Engineer: A histidine in a loop of the target, phosphoglycolate phosphatase from unclassified Desulfobacterales, lies between the first and third helices of our 73-residue minibinder.

The target is: MKDIKVVVFDCDGVLFNTDRANRAYYNAVLRRLGKPEITAEQFAFVHMHAVAVSMRYLFPDDLEHQAAERFRREMDYRPFVQEMEMEPGLIPLLSRLRPRYKTAIATNRTDTMDTVIKAHGLTDYFDLVICARDVVNPKPHPEPLQKILTYFHTDPRQTVYVGDSDVDARTAEGAGVFFVAYKNAALSADYHLNRMEDLEAILNGTPMHAD

The starting binder is: QSPRFESEEDRRAYEASRELEEFMAEFRRREGEASDAVLERAASSDPGDDGGLSEEEARRYVEFARDFFRRRR

Modelled complex:
């Protein structure tokens, strides 16, 4: 990797660990309906799936599902945003990268990204944030990354995308940008990263593991 | 052949990711090319985002997932 100018991050699973926030979220719904706390098996499923799928999974009975959805729609999401845990070393890394590198977010979040950024003090650390609402075709379509490339007038081969999922890997491939897999050894990637602080070495052209 | 892990939590995360990839591959194989849109909408970590699946799509997906994981236990 050589002459990198733009670093793009996914949000969930990359900038933040969401385990505690998601546990708290689903436990609030389960508790409201008099159900036991989420089990490890249940959490593994819901943590990796959209809320509509997760709610049907947790509440297969139609009457309970309807009641749970009614409560969920009325819940205030702000306390759960505060439960999101920023990945260690993130802000020091962003401080070192800027302004030499342009920094951006590409996320399939729709309405909550501004709240997350403000709640966690990230307002000054990103030059551009592309949410699902900012594109016609969200990830895994390359459009979010293509929009970022256009904004910065940058070559795909001068751009790195840091993600944690197959959706991210496919997005990067479609856009022709370098892909760094964060804490997910199962993904095919140009580089693998387990600690946020090690990203700078990758960007500076220090060889690391590929794939 | 599992990678080395710094913690039990990291090992669990790796195993869960592999199992999800296997699930998604099986779902795609059985549901065809239309499954990409369903998989995209079904796989989200943002609880504030509805994902946009119809009730019938969500039911079918959940039934497939329960059957998939049951066979592996």
């Amino acid at each position: 990797m050589k002459d990198i100018k733009v670093v793009v991050f996914d949000c969930d699973g990359v900038l933040f660990n969401t385990d505690r926030a998601n546990r708290a979220y689903y436990n609030a719904v389960l508790r409201r309906l008099g159900k036991p706390e989420i089990t490890a098996e249940q959490f593994a499923f819901v943590h990796m799936h959209a809320v509509a799928v997760s709610m049907r999974y947790l509440f297969p009975d139609d009457l309970e599902h309807q009641a749970a959805e009614r409560f969920r729609r009325e819940m205030d999401y702000r306390p759960f945003v505060q439960e999101m845990e920023m990945e260690p070393g993130l802000i020091p890394l962003l401080s070192r990268l800027r302004p030499r590198y342009k920094t951006a977010i590409a996320t399939n979040r729709t309405d909550t990204m501004d709240t997350v950024i403000k709640a966690h003090g990230l307002t000054d650390y990103f030059d551009l944030v592309i949410c699902a609402r900012d594109v016609v075709n969200p990830k895994p379509h390359p459009e979010p990354l293509q929009k970022i490339l256009t904004y910065f007038h940058t070559d795909p081969r001068q751009t790195v995308y840091v993600g944690d999922s197959d959706v991210d890997a496919r997005t990067a491939e479609g856009a022709g940008v370098f892909f760094v897999a964060y804490k997910n050894a199962a993904l095919s990637a140009d580089y693998h990263l387990n600690r946020m602080e090690d990203l700078e070495a990758i960007l500076n052209g220090t060889p690391m593991h590929a794939d | 052949q599992s990678p080395r892990f710094e913690s039990e939590e990291d090992r669990r995360a790796y195993e869960a990711s592999r199992e999800l990839e296997e699930f998604m591959a099986e779902f795609r194989r059985r549901e065809g090319e239309a499954s990409d849109a369903v998989l995209e909408r079904a796989a989200s970590s943002d609880p504030g985002d509805d994902g946009g699946l119809s009730e019938e799509e969500a039911r079918r997906y959940v039934e497939f997932a329960r059957d998939f994981f049951r066979r592996r236990r």

Analyst: That is target H49, flanked by binder L20 and Y61. All the structures and binding effects here come from computation, not measurement. Mutations are always in the binder, and each mutant is compared with the reference, the best design so far.

Engineer: What do E21→R in helix 1 and E55→D in helix 3 do?

Analyst: Predicted binding is improved, and this becomes the reference. E21 only grazes target A186, whereas arginine packs against target M48. The shorter D55 keeps the salt bridge to target R56 and no longer crowds target D62, plausibly easing repulsion. Either mutation could be responsible.

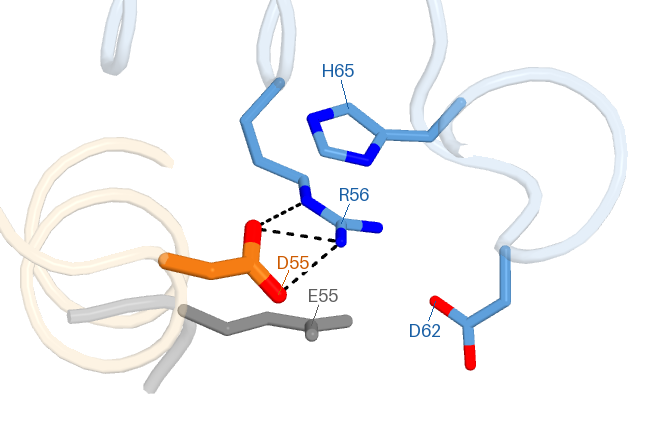
E55→D near target R56, D62 and H65, with the old side chain gray, the new one orange and target residues blue. Here and below, any dashes link polar atoms that lie close in one sampled model; the description keeps to bonds found in a majority of the models.

Engineer: How about R28→W, E40→A, D50→S and V62→K?

Analyst: Computed binding drops sharply, with no reliable pose. In the reference, R28 touches target R170, E40 rests on target K139 and P140, and D50 pairs with target R72 and R73. V62 nestles against target V53, R56 and Y57, probably an awkward place for a positive charge, but the blame can't be divided.

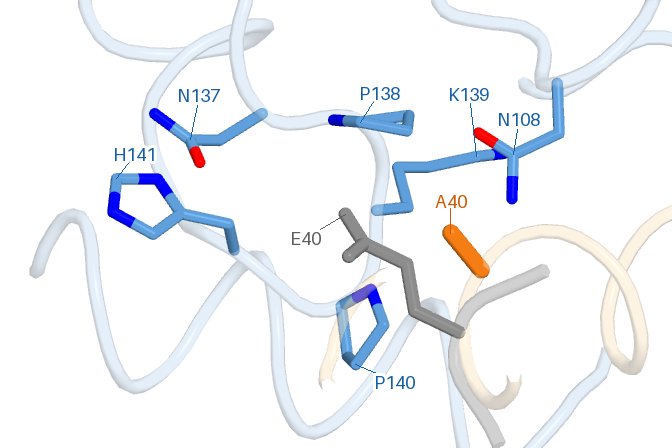
E40→A with target N108, K139, P140 and H141.

Engineer: And F23→I with E40→D?

Analyst: Predicted affinity increases, so both are kept. Position 23 in helix 1 has no stable target contact either way. In helix 2, D40 stays on target P140 and adds a salt bridge to target R170. The shorter acid may suit that spacing, though its effect isn't isolated.

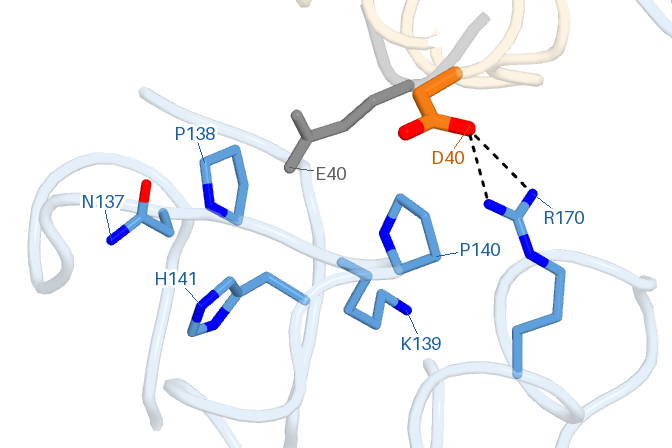
E40→D with target K139, P140 and R170.

Engineer: What about R41→K, D50→A, A58→Q and Y61→F?

Analyst: That mutant underperforms badly in silico, and its placement is uncertain. Phenylalanine lacks the hydroxyl for Y61's hydrogen bond to target H49, and alanine cannot make D50's salt bridges. Glutamine adds polar bulk where A58 meets target A52 and V53, while R41 only skims target A50. Several changes could contribute.

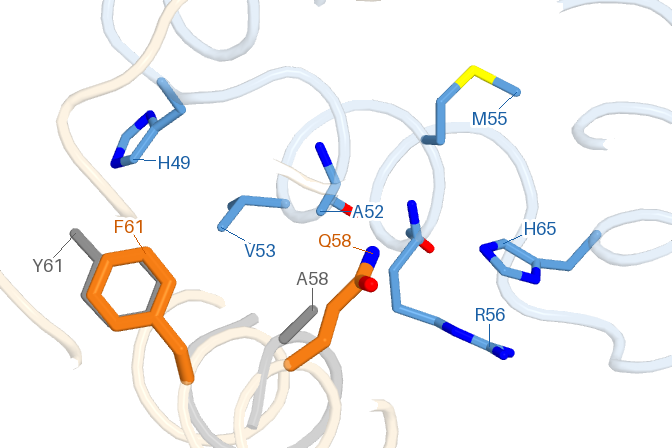
Y61→F and A58→Q overlaid on the reference pose, near target H49, A52, V53 and R56.

Engineer: Suppose we take A43→H and D55→H.

Analyst: The predicted effect is strongly negative, and no dependable pose emerges. Loop residue A43 lies close to target M48, H49, A50 and V167, where a ring may not fit. Histidine at 55 also removes the acid that pairs with target R56.

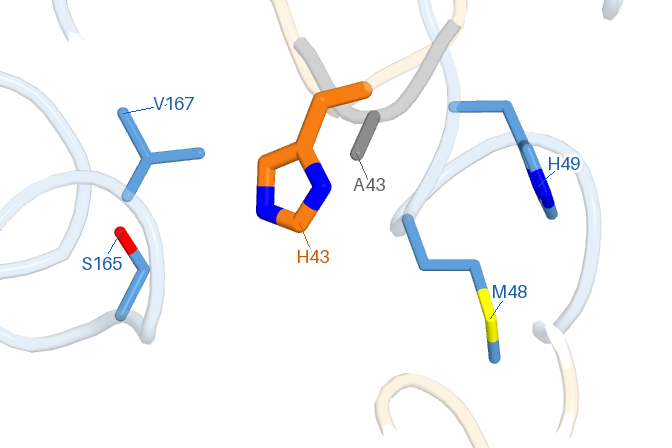
A43→H with target M48, H49, S165 and V167.

Engineer: How do S17→L and Y61→V fare?

Analyst: Computed binding goes down. Leucine trades S17's hydrogen bond to target N184 for packing on target M48. Valine still touches target V53 but loses the tyrosine's packing and hydrogen bond with target H49. Greasy contact apparently doesn't replace those polar links.

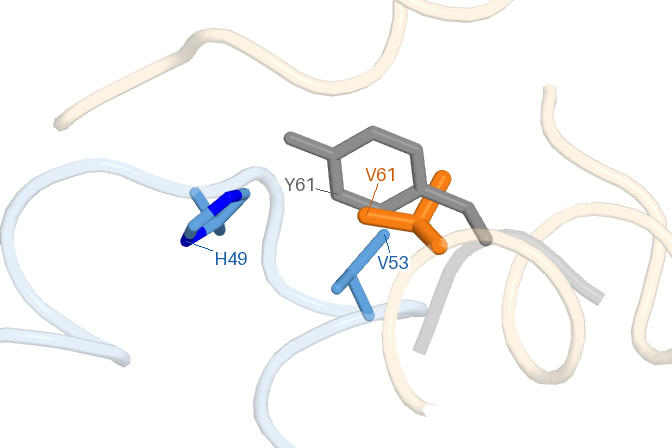
Y61→V with target H49 and V53.

Engineer: What happens with E9→S and D46→N?

Analyst: This mutant outperforms the reference in silico and replaces it. E9 in helix 1 sits near target D19, and D46 in the loop near target D12, acid against acid in each case. S9 makes no lasting contact, while N46 gives up a salt bridge to target R109 but still packs and hydrogen-bonds there. Relief of repulsion is the likely benefit.

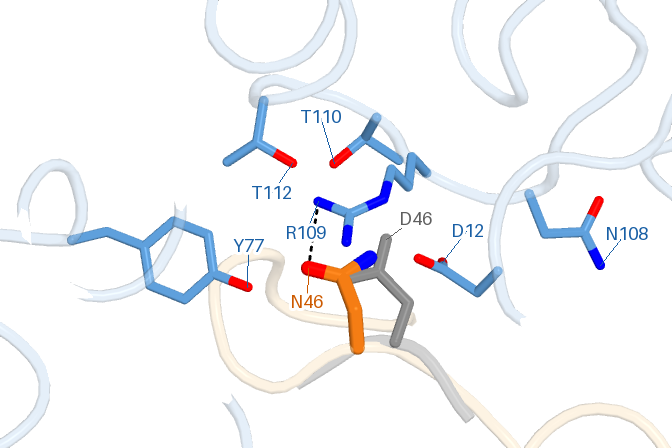
D46→N with target D12, N108 and R109.

Engineer: And E19→L with A58→V?

Analyst: Predicted binding is essentially unchanged, so the reference stays. Position 19 only brushes the target with either side chain. In helix 3, V58 keeps target A52 and exchanges target V53 for R56. Binder D49 gains a backbone hydrogen bond to target V51, but N46 loses its bond to target R109, so the changes may cancel.

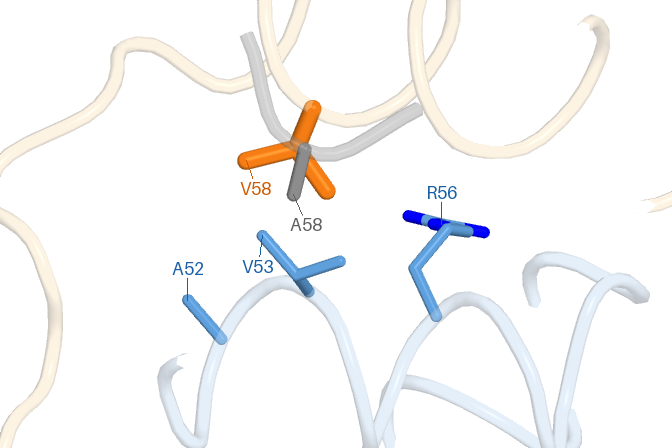
A58→V with target A52, V53 and R56.

Engineer: What is the result of D40→L and A65→G?

Analyst: Predicted affinity decreases steeply, leaving no trustworthy pose. Leucine cannot form D40's salt bridge to target R170. Glycine removes the methyl group resting on target F45 and may also loosen helix 3.

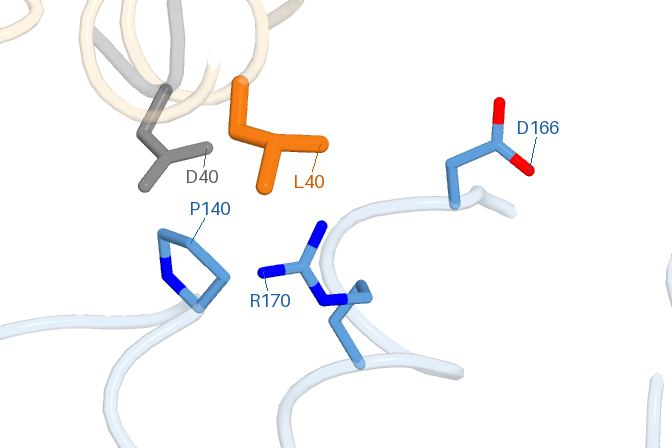
D40→L with target P140, D166 and R170.

Engineer: How about A16→R and G48→D?

Analyst: Computed binding stays about level, and neither is adopted. A16 grazes target M48, while arginine packs on target A44. G48 hardly meets the target, but aspartate hydrogen-bonds to the backbone of target T110, D111 and T112 and to the threonine side chains. That may be offset by the nearby charge of target D111 and the loss of N46's bond to target R109.

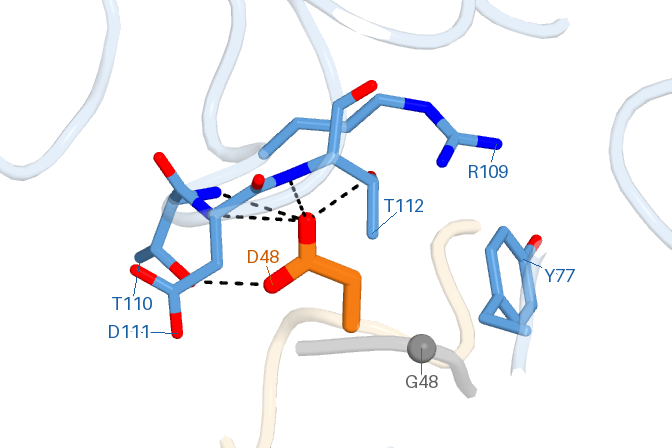
G48→D with target R109, T110, D111 and T112.

Engineer: What do R59→Q and R66→G do in helix 3?

Analyst: Predicted binding is greatly reduced. Glutamine still packs on target R56 and avoids its like charge, but forfeits the salt bridge to target D62. Glycine loses R66's packing on target Y57 and its hydrogen bond to that residue's backbone. The arginines probably help anchor this helix.

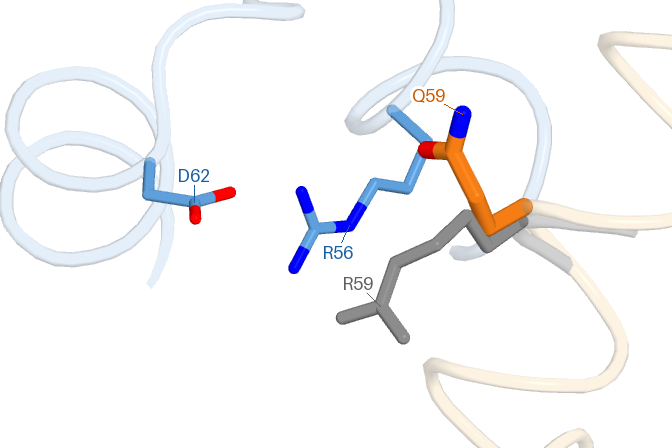
R59→Q with target R56 and D62.

Engineer: And G48→D together with A58→V?

Analyst: The predicted effect is about neutral, so the reference holds. D48 again bonds to the target's T110 to T112 loop, and V58 packs on target A52 and R56. Meanwhile N46 loses its bond to target R109, and binder P47 shifts from target Y26 and V51 to Y77. Extra hydrogen bonds don't guarantee a net gain.

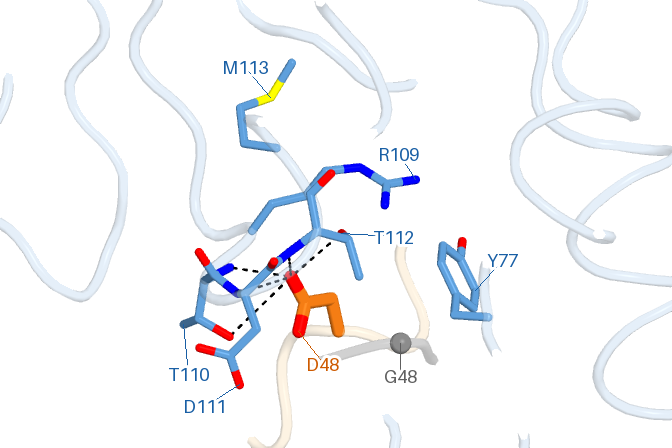
G48→D with target Y77, R109, T110, D111 and T112.

Engineer: What about D10→A and L39→P?

Analyst: Computed binding falls a long way, and the pose moves. Alanine abandons D10's contact with target K183, and binder P3 and Y14 leave the target patch at A185 and A186. L39 has no stable target contact, while proline skims target H49, A50 and V53. It may distort helix 2, since proline lacks the backbone NH a helix relies on.

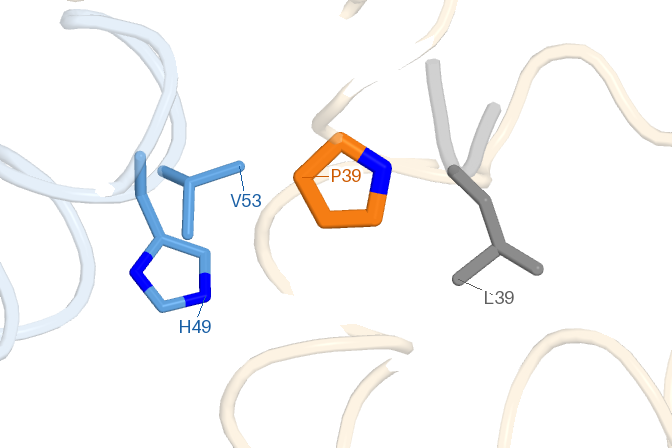
L39→P with target H49 and V53.

Engineer: Where do R21→F and Y61→Q leave us?

Analyst: The predicted effect is heavily negative, with no credible placement. In the current reference, R21 forms a salt bridge with target D166 and hydrogen-bonds to the backbone of target A186. Phenylalanine can do neither. Glutamine at 61 removes the ring lying against target H49 and V53.

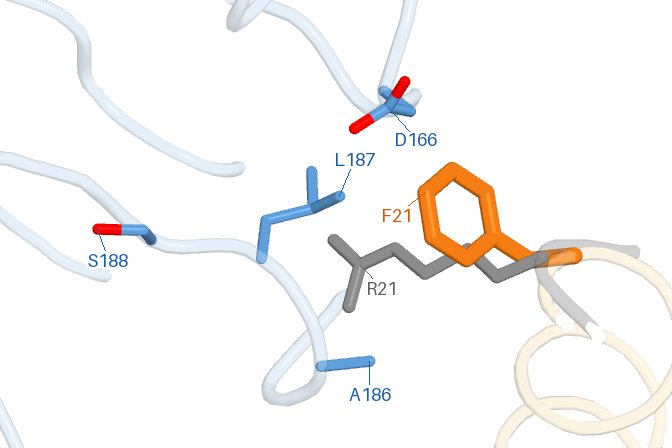
R21→F overlaid on the reference pose, near target D166, A186 and L187.

Engineer: How do A16→M and L20→Y fare?

Analyst: The pair underperforms in silico. M16 reaches target E41 and A44, and Y20 adds target F45 to the leucine's contact with target H49. However, binder P3 and Y14 lose their hold around target A185 and A186. The added bulk may lever helix 1 away.

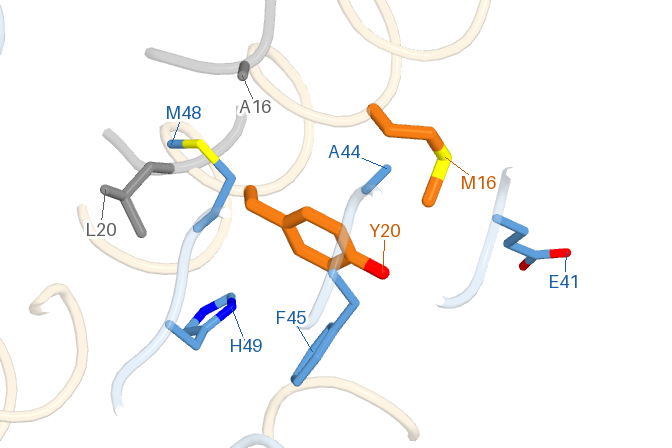
L20→Y and A16→M with target E41, A44, F45, M48 and H49.

Engineer: What happens with M24→H, G48→D, D55→E and A58→V?

Analyst: Predicted affinity increases, making this the reference. D48 bonds to the target's threonine loop, and V58 packs on target A52 and R56, as before. That pair alone was neutral, which points to M24→H or D55→E, perhaps in combination with it. Neither H24 nor E55 has a stable target contact, and the salt bridge from 55 to target R56 is gone, so their contacts don't explain the gain. Elsewhere, binder R12 picks up target F43, and binder A13 and N46 hydrogen-bond to target N184 and D12, respectively.

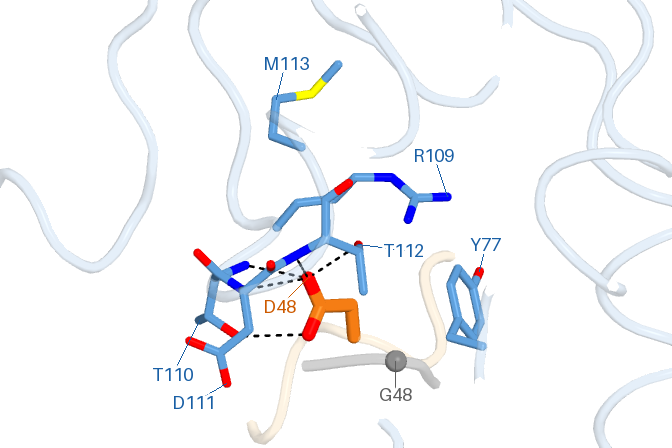
G48→D with target R109, T110, D111, T112 and M113.

Engineer: And A16→R with D50→E?

Analyst: Computed binding goes down. D50 now only brushes target A50 to A52, while glutamate packs on target V51 and forms a salt bridge with target R72. But position 16 moves from target M48 to H47, binder R12 loses target D19 and F43, and A13 loses its bond to target N184. Disturbing helix 1 may cost more than the new bridge repays.

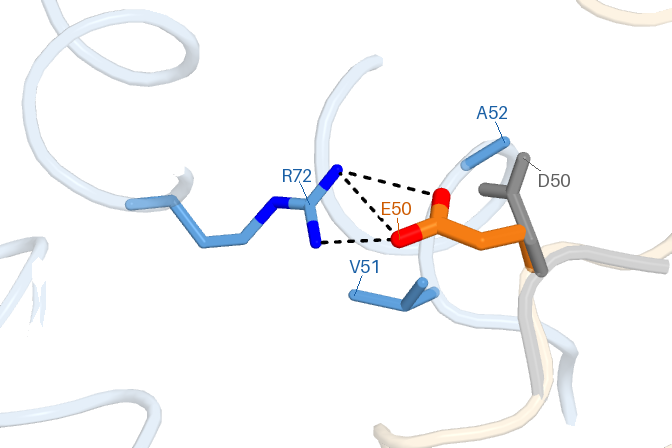
D50→E with target V51, A52 and R72.

Engineer: Which design comes out best overall?

Analyst: The one completed by M24→H, G48→D, D55→E and A58→V. It also carries E9→S, E21→R, F23→I, E40→D and D46→N, and position 55 is back to its original glutamate. Its predicted binding is greatly improved over the start, with a confidently modelled interface.

Its sequence is: QSPRFESESDRRAYEASRELREIHAEFRRREGEASDAVLDRAASSNPDDDGGLSEEEVRRYVEFARDFFRRRR

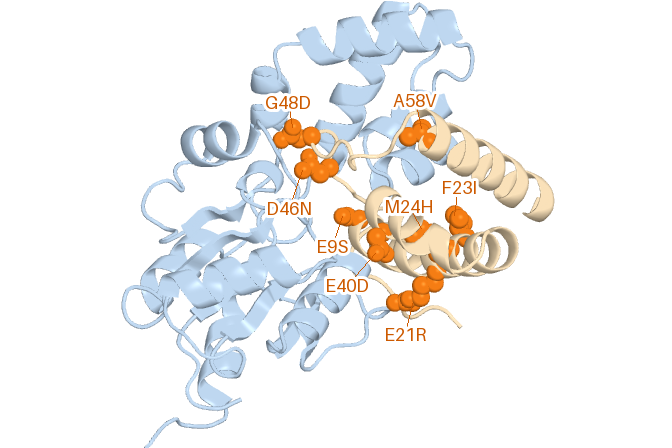
The final complex, with the target pale blue, the binder pale orange and side chains that differ from the start as orange spheres.

Engineer: So what does this target want from a binder?

Analyst: The mutations came in groups, so preferences at single positions are inferences. The predictions favor a core around target F45, H49, V53 and Y57, covered by binder L20, Y61, V62 and A65. Position 61 offers both a ring and a hydroxyl, and the others are compact and nonpolar.

Around that core they favor complementary charges: binder R21 for target D166, D40 for target R170, D10 for target K183 and R59 for target D62, with R66 reaching target Y57. Neutral polar side chains at binder 9 and 46 suit target D19 and D12, and S17 supplies a hydrogen bond to target N184. Binder D48 fits the threonine loop, though it brings no clear predicted gain without further mutations.

They disfavor acids facing acids at 9 and 46, extra bulk at 20 or 43, glycine or proline within the helices, and new contacts made at the cost of helix 1's hold on target K183 to A186.